Side-chain swaps in a nanobody designed against an Azospirillum CENP-V/GFA domain-containing protein

Target, a CENP-V/GFA domain-containing protein from Azospirillum: MSGSGNKRETLSGGCLCGGVRFLLAERPDGVVTCHCGQCRRFHGHIGAYITVPRDTVIFDADETLTWYRSSDFAERGFCGRCGSSLFWKGDGKSEIEIAAGSLDQPTGLTTLCHGYVEDKADYYEITDGLKQFPGSSEVE

Starting nanobody binder, numbered sequentially along the chain: QLQLVESGGGLVQAGGSLRLSCTASGSAKQMGWFRQGPGKEREFVAYINLETGTVYYADSVKGRFTISRDNAKNTLYLQMNSLKSEDTAVYYCAAQGPGSRFKAVWGKGTRVTVSS

The predicted pose of the binder on its target:
Amino acid sequence: MSGSGNKRETLSGGCLCGGVRFLLAERPDGVVTCHCGQCRRFHGHIGAYITVPRDTVIFDADETLTWYRSSDFAERGFCGRCGSSLFWKGDGKSEIEIAAGSLDQPTGLTTLCHGYVEDKADYYEITDGLKQFPGSSEVE
Amino acid sequence: QLQLVESGGGLVQAGGSLRLSCTASGSAKQMGWFRQGPGKEREFVAYINLETGTVYYADSVKGRFTISRDNAKNTLYLQMNSLKSEDTAVYYCAAQGPGSRFKAVWGKGTRVTVSS
């Protein structure tokens, strides 16, 4: 590892099978979780995302990258071969959300807050003391 | 298909300077530089969004490296100043085209060796 401490200087990630691989030209601020119903179904529990400018995601492999239009305004990216859930991309947005679990360790990132908590499933509690938002954590 | 040719690598003393070039055979939306040092993973160095002019640098090179372009020659430059031994690496040019594909095209690389 070229950097100091236990983090990569350049974040990278991909799906389980390697059919989707990428590097990031910019480090995100941290991880934001999403407890909404779509994220629950797509990721199998919750969404945990980093947000970066779309133009800073550099793909090494995209052979198996598949998109599903999950709403009138967004698509969700996943690996069509292994099923790994990877991306959320809003129409017209310059940024893209990337599943934090797809990143190669160590990341040096922390979780910042929880969004869409009003839609949270009944089988867990949020006990980490981080800020919780009923809906979106971002200011419009 | 889009092809990238890097040049300008070589041996240089610590504290010295070197300029890398990357010439593209076609249109790109984004271009930049990555590097891979001995025994290390490939890491980001510098990148430019050619549509907006926005430039991104890795923290380890900010203030020392400058990316620039010559649109007439379809060439991207990386000016590397105040070189350090940890800058020793193979430097790869990468570009992403204007199409719907996300996969970057990579050059074959040019070697930079910084001696103390």

All structures and effects described here came from structure prediction, and binding was never measured.

1. The first mutant carried valine in place of binder Lys103, which lay against target Asp60 and made a backbone hydrogen bond to target Asp62. It ranked worse than the starting design, which remained the parent sequence. The mutant could not be placed reliably on the target, so no contacts were available to explain the loss.

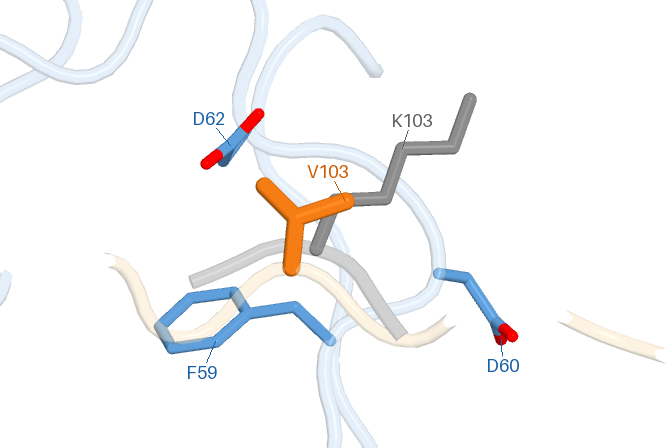
Valine in place of binder Lys103, with the old side chain in gray, the new one in orange, and target Phe59, Asp60 and Asp62 in blue. Each close-up shows one of several predicted models, with close polar atoms joined by dashes; the text counts only contacts that most of the models share.

2. Isoleucine in place of binder Tyr47 was combined with lysine in place of Arg101. The tyrosine had rested on target Ile58, while the arginine only grazed target Asp62. The result was a predicted gain, and this mutant became the parent sequence. Ile47 touched target Thr56 and Ile58, Lys101 stayed peripheral, and binder Gln30 and Gln96 gained hydrogen bonds to the backbone of target Asp55 and Phe59, respectively. The contacts hinted at position 47, but the swaps were not tested separately.

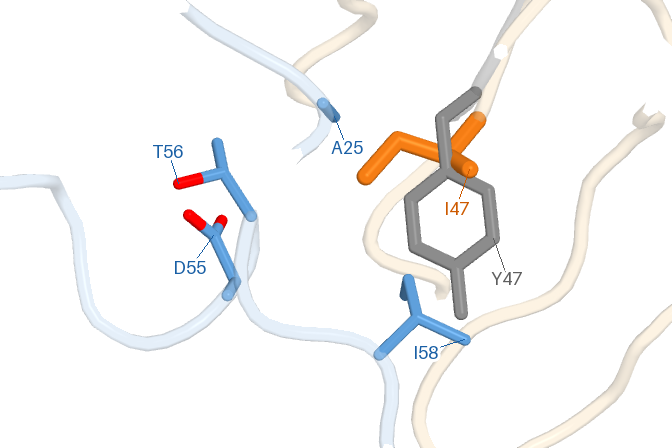
Isoleucine in place of binder Tyr47, with target Ala25, Asp55, Thr56 and Ile58.

3. Leucine was put in place of both Phe102 and Ala104 of the binder. Phe102 had contacted target Phe59, Asp62 and Leu65, and Ala104 had shared a backbone-to-backbone hydrogen bond with target Phe59. The mutant ranked worse and was dropped. Leu102 kept the Phe59 contact and a backbone bond to Asp62, while Leu104 reached target Ile58 but lost the bond to Phe59. Hydrogen bonds from binder Phe44 to target Thr10 and binder Tyr56 to target Asp55 also disappeared, suggesting that the binder had shifted.

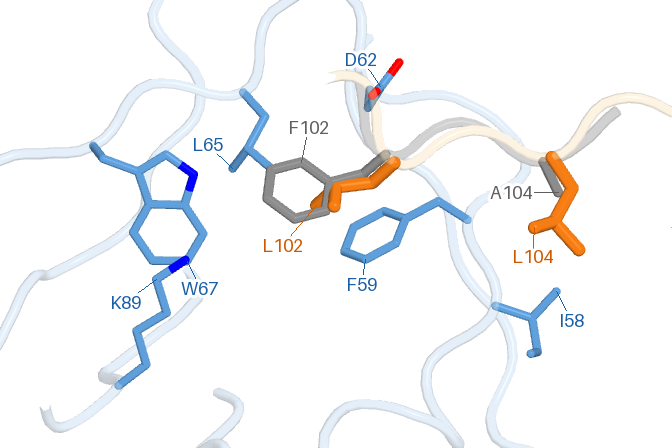
Leucines in place of binder Phe102 and Ala104, with target Ile58, Phe59, Asp62 and Leu65.

4. This mutant had tyrosine in place of binder Phe102, which touched target Phe59, Asp62 and Leu65, and methionine in place of Lys103, which touched target Asp60. Both old residues also made backbone hydrogen bonds to Asp62. A large predicted loss followed, and neither swap was kept. No dependable binding geometry emerged, and the two effects could not be separated.

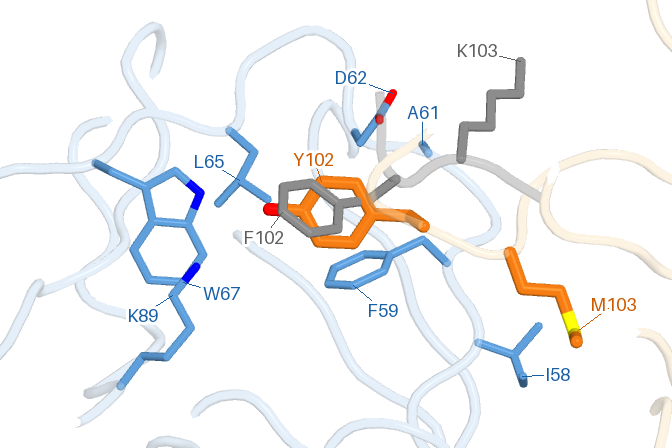
Tyrosine and methionine in place of binder Phe102 and Lys103, overlaid on the parent sequence's pose with target Phe59, Asp62, Leu65 and Trp67.

5. Threonine was tried in place of binder Tyr56, which lay against target Glu26, Pro53, Asp55 and Thr56 and hydrogen-bonded to Asp55. The mutant ranked far worse than the parent sequence and was set aside. Its placement on the target was uncertain. Threonine also has a hydroxyl, but was probably too short to stand in for a ring that spanned a target loop and helix.

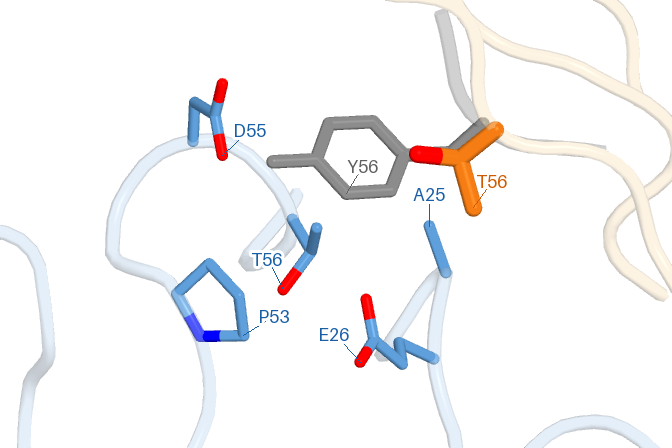
Threonine in place of binder Tyr56, with target Glu26, Pro53, Asp55 and Thr56.

6. Tryptophan in place of binder Gln96 accompanied glutamate in place of Lys103. Gln96 had touched target Ile58 and hydrogen-bonded to the backbone of target Val57 and Phe59; Lys103 had engaged target Asp60 and Asp62. The predicted loss was large, and the parent sequence stood. The model gave no trustworthy arrangement of the complex. Removing the glutamine's hydrogen bonds or setting a negative charge beside the aspartates could each have contributed.

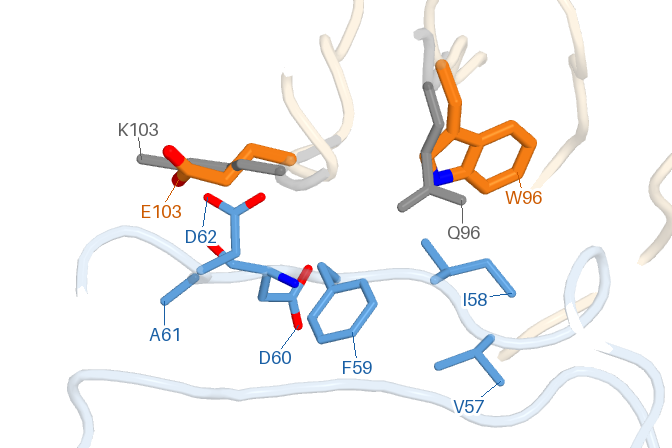
Tryptophan and glutamate in place of binder Gln96 and Lys103, with target Val57 through Asp62.

7. The only swap here was isoleucine in place of binder Phe102, which had rested against target Phe59, Asp62 and Leu65. The mutant ranked better and became the parent sequence. Ile102 still touched Phe59 and Asp62 and kept the backbone hydrogen bond to Asp62, but no longer reached Leu65. Binder Asn49 gained packing against target Asp55. The branched hydrophobic side chain may have let the binder settle more comfortably, although the contacts did not clearly explain the gain.

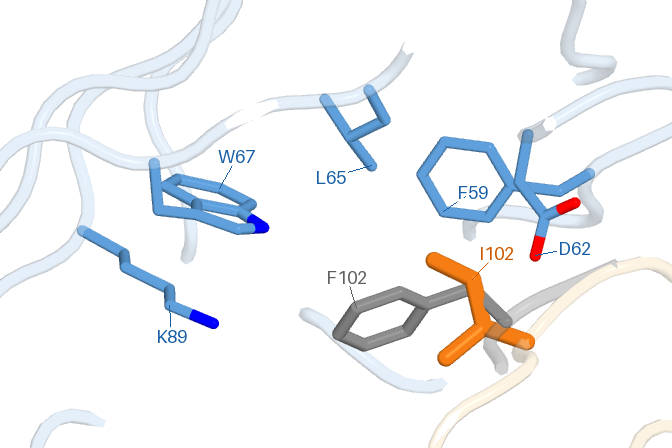
Isoleucine in place of binder Phe102, with target Phe59, Asp62 and Leu65.

8. Tyrosine returned in place of binder Ile47, together with isoleucine in place of Thr54. Ile47 had contacted target Ile58, and Thr54 had only brushed target Asp55. This pair gave a predicted loss and was not retained. Tyr47 still met Ile58, whereas Ile54 made no consistent contact. Binder Gln30 lost its hydrogen bond to the Asp55 backbone, and binder Tyr56 lost contact with target Pro53. As in mutant 2, the Gln30 bond went with isoleucine rather than tyrosine at position 47, though neither comparison isolated that swap.

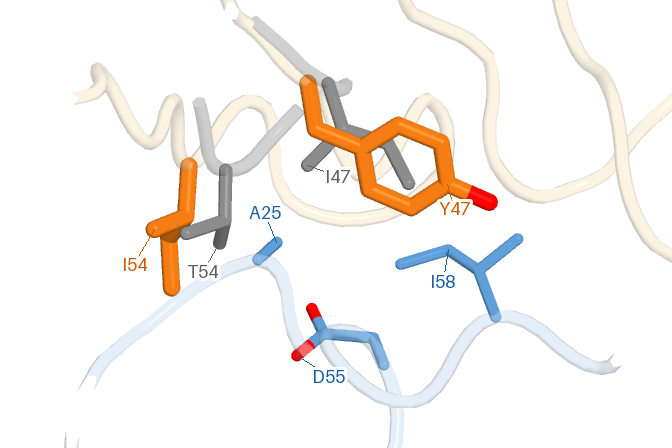
Tyrosine and isoleucine in place of binder Ile47 and Thr54, with target Ala25, Asp55 and Ile58.

9. Glutamine in place of binder Tyr56 was paired with asparagine in place of Lys101. The tyrosine had covered target Glu26, Pro53, Asp55 and Thr56, while the lysine scarcely reached target Asp62. Ranking far worse, the mutant was discarded. Its position on the target was unresolved. Given mutant 5, removal of the tyrosine was a plausible cause, but an effect of Asn101 could not be excluded.

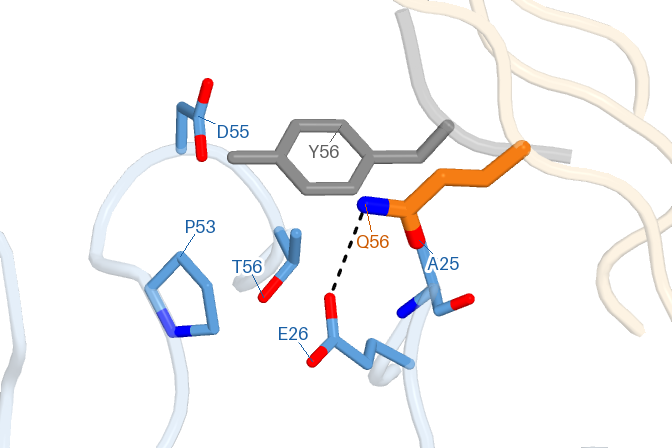
Glutamine in place of binder Tyr56, with target Glu26, Pro53, Asp55 and Thr56.

10. The binder received arginine in place of Gln30 and asparagine in place of Tyr56. Both old residues had touched and hydrogen-bonded to target Asp55, and the tyrosine also met target Glu26, Pro53 and Thr56. The outcome was a large predicted loss, leaving the parent sequence unchanged. Arg30 touched Asp55 without a hydrogen bond, and Asn56 made only a hydrogen bond to Glu26. Binder Gln96 lost its bonds to the backbone of target Val57 and Phe59. The new polar contact apparently could not offset the missing packing and bonds.

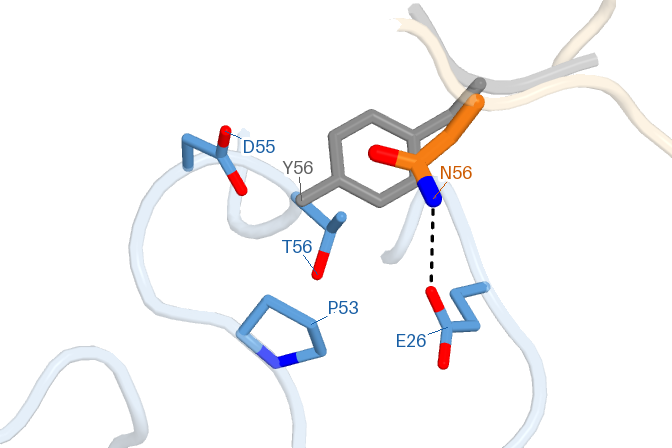
Asparagine in place of binder Tyr56, with target Glu26, Pro53, Asp55 and Thr56.

11. Valine in place of binder Lys103 was tested again, now alongside Ile47, Lys101 and Ile102. The lysine still lay against target Asp60, with a backbone hydrogen bond to target Asp62. The mutant ranked worse, so lysine stayed. Val103 contacted target Asp60, Ala61 and Asp62 but lacked the hydrogen bond, and binder Asn49 lost its packing on target Asp55. A flexible, positively charged side chain probably suited this acidic stretch better than a hydrophobic one.

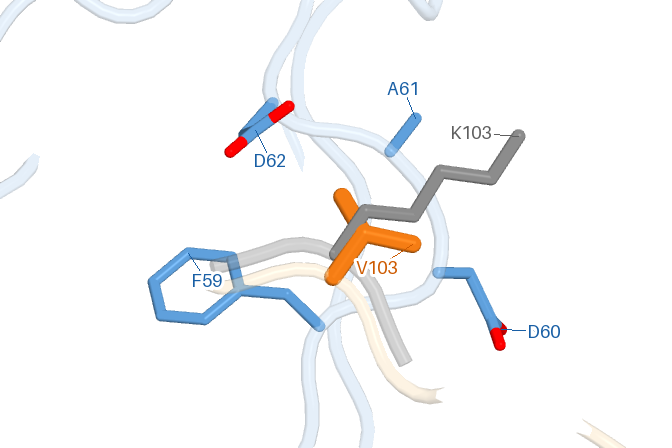
Valine in place of binder Lys103, with target Phe59, Asp60, Ala61 and Asp62.

12. Tryptophan in place of binder Ile47 was introduced with valine in place of Ala104. Ile47 had touched target Ile58, and the Ala104 backbone had paired with that of target Phe59. The predicted gain was large, and both swaps entered the parent sequence. Trp47 kept the Ile58 contact and hydrogen-bonded to the backbone of target Asp55. Val104 added packing on Ile58 and, unlike leucine in mutant 3, preserved the backbone pairing. Indole offers both a broad surface and a hydrogen-bond donor, and valine favors an extended backbone, so either swap may have helped. Together they apparently outweighed the loss of binder Gln30's bond to Asp55, binder Arg42's salt bridge with target Asp60 and binder Tyr56's contact with target Pro53.

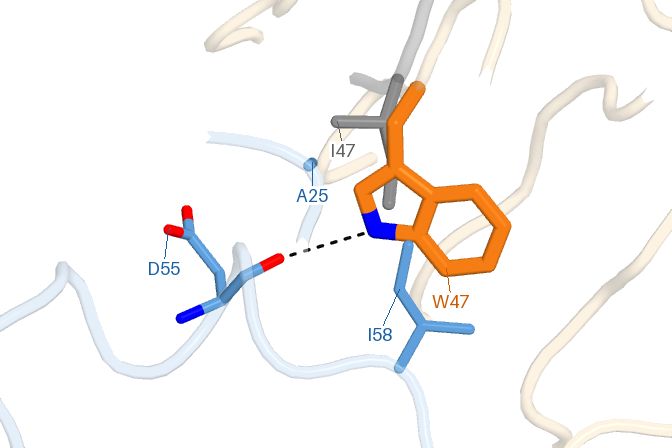
Tryptophan in place of binder Ile47, with target Ala25, Asp55 and Ile58.

13. Tyrosine was put in place of both Trp47 and Ile102 of the binder. Trp47 had engaged target Ile58 and the Asp55 backbone, and Ile102 had engaged target Phe59 and Asp62. This mutant ranked worse and was not carried forward. Tyr47 retained only the Ile58 contact. Tyr102 extended its packing to target Leu65 and Trp67 and hydrogen-bonded to target Trp67 and Lys89, but lost the backbone bond to Asp62. The wider contact seemingly did not compensate for the bonds lost at one or both positions.

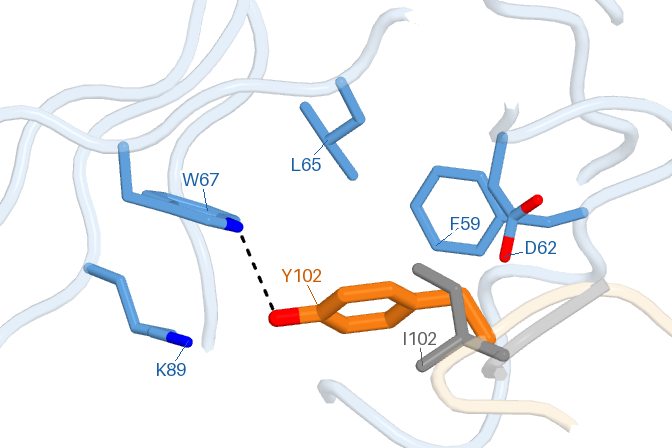
Tyrosine in place of binder Ile102, with target Phe59, Asp62, Leu65, Trp67 and Lys89.

14. Valine stood in place of binder Tyr56, which had contacted target Glu26, Asp55 and Thr56 and hydrogen-bonded to Asp55. The swap brought a large predicted loss and was rejected. Val56 touched target Ala25 and Glu26 but neither Asp55 nor Thr56. A small hydrophobic group appeared able to reach the target loop but not to bridge to the helix.

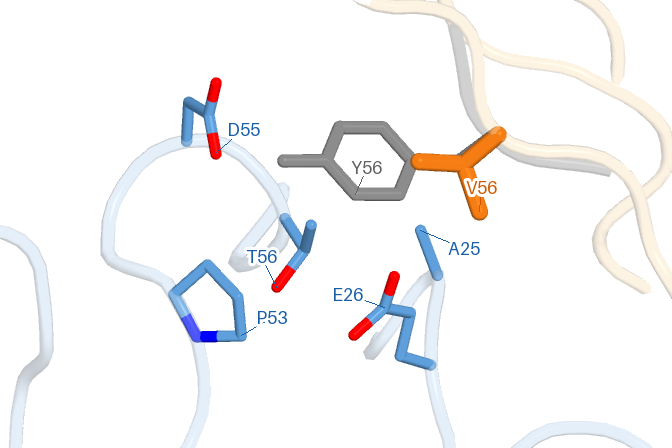
Valine in place of binder Tyr56, with target Ala25, Glu26, Asp55 and Thr56.

15. Valine in place of binder Gln30 was combined with arginine in place of Ile102. Gln30 had rested on target Asp55, and Ile102 on target Phe59 and Asp62. The mutant ranked worse than the parent sequence, which was retained. Val30 hardly reached Asp55. Arg102 kept the Phe59 contact and the backbone bond to Asp62, but formed no salt bridge, and neither it nor binder Lys103 packed against Asp62. Looser packing at either aspartate may have been responsible, despite a new contact between binder Trp47 and target Ala25.

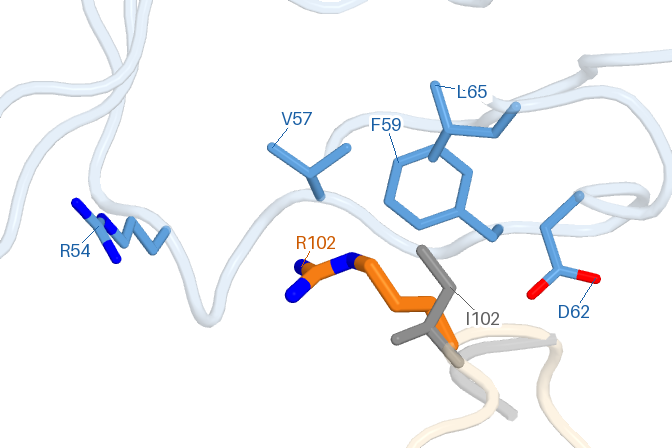
Arginine in place of binder Ile102, with target Phe59, Asp62 and Leu65.

16. This mutant carried phenylalanine in place of binder Tyr56 and asparagine in place of Ile102. Tyr56 had touched target Glu26, Asp55 and Thr56, and Ile102 had touched target Phe59 and Asp62. A predicted loss resulted, and both swaps were dropped. Phe56 stayed against Asp55 and Thr56 but lost the Glu26 contact and the hydrogen bond to Asp55. Asn102 reproduced the isoleucine's contacts, although binder Lys103 lost packing on Asp62. The loss was milder than with other replacements of Tyr56, suggesting that the ring did part of the work and the hydroxyl added to it, though Asn102 confounded the comparison.

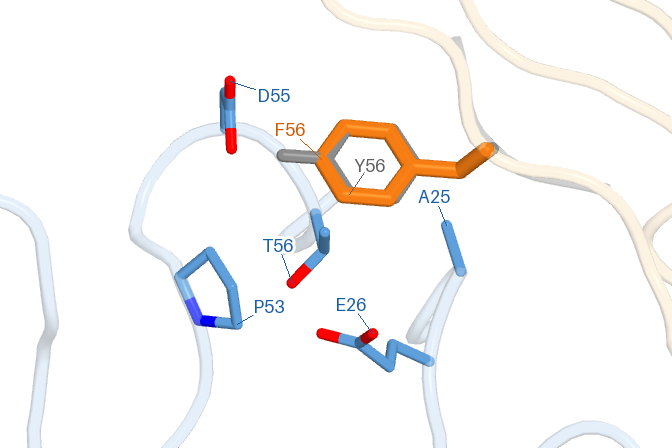
Phenylalanine in place of binder Tyr56, with target Glu26, Pro53, Asp55 and Thr56.

17. Phenylalanine was tried in place of binder Asn49, which both touched and hydrogen-bonded to target Asp55. The mutant ranked far worse and was not kept. It had no reliable placement on the target. A bulky ring with no hydrogen-bond donor was probably a poor neighbor for the aspartate.

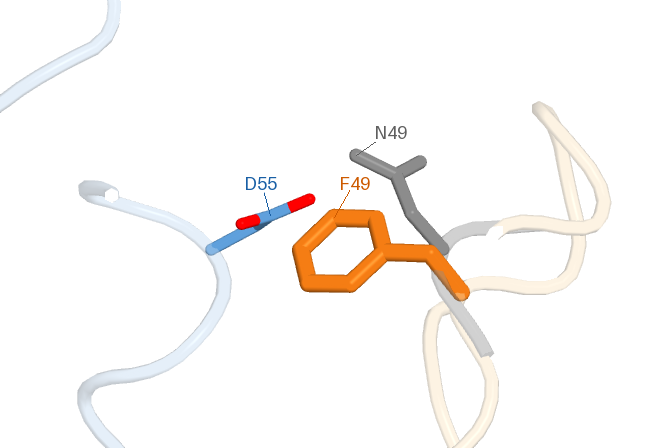
Phenylalanine in place of binder Asn49, with target Asp55.

The best design was mutant 12, which ranked far better than the start and had a confidently predicted interface. It carried tryptophan in place of Tyr47, lysine in place of Arg101, isoleucine in place of Phe102 and valine in place of Ala104.

Final nanobody sequence: QLQLVESGGGLVQAGGSLRLSCTASGSAKQMGWFRQGPGKEREFVAWINLETGTVYYADSVKGRFTISRDNAKNTLYLQMNSLKSEDTAVYYCAAQGPGSKIKVVWGKGTRVTVSS

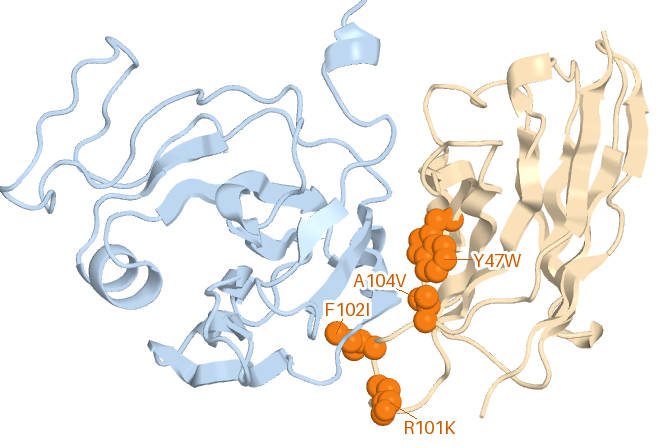
The final complex, with the target in pale blue, the binder in pale orange and side chains differing from the start as orange spheres.

Overall, the predictions favored a binder that covered target Ile58 and Phe59 with hydrophobic side chains and offered hydrogen bonds to the flanking aspartates. Around target Asp55, they favored tyrosine at binder position 56, the small amide of Asn49, and Trp47, which bonded to the target backbone while resting on Ile58. Along the target strand and adjoining loop, they favored isoleucine at binder position 102, lysine at 103 beside Asp60 and Asp62, and valine at 104 with its backbone paired to Phe59. Trp47 and Val104 were supported only as a pair, and Lys101 had no demonstrated role.

Binder Gln30 also touched target Asp55. The remaining contacts came from binder positions that were never varied: Phe34 with target Leu23 and Ile58, Glu41 in a salt bridge with target Arg8, Phe44 with target Thr10 and Ala25, and Trp106 with target Asp60.

The predictions disfavored non-aromatic residues at binder position 56, phenylalanine at 49 and every mutant that replaced Lys103. They also tended to disfavor extra packing gained at the expense of backbone hydrogen bonds at binder positions 102 to 104.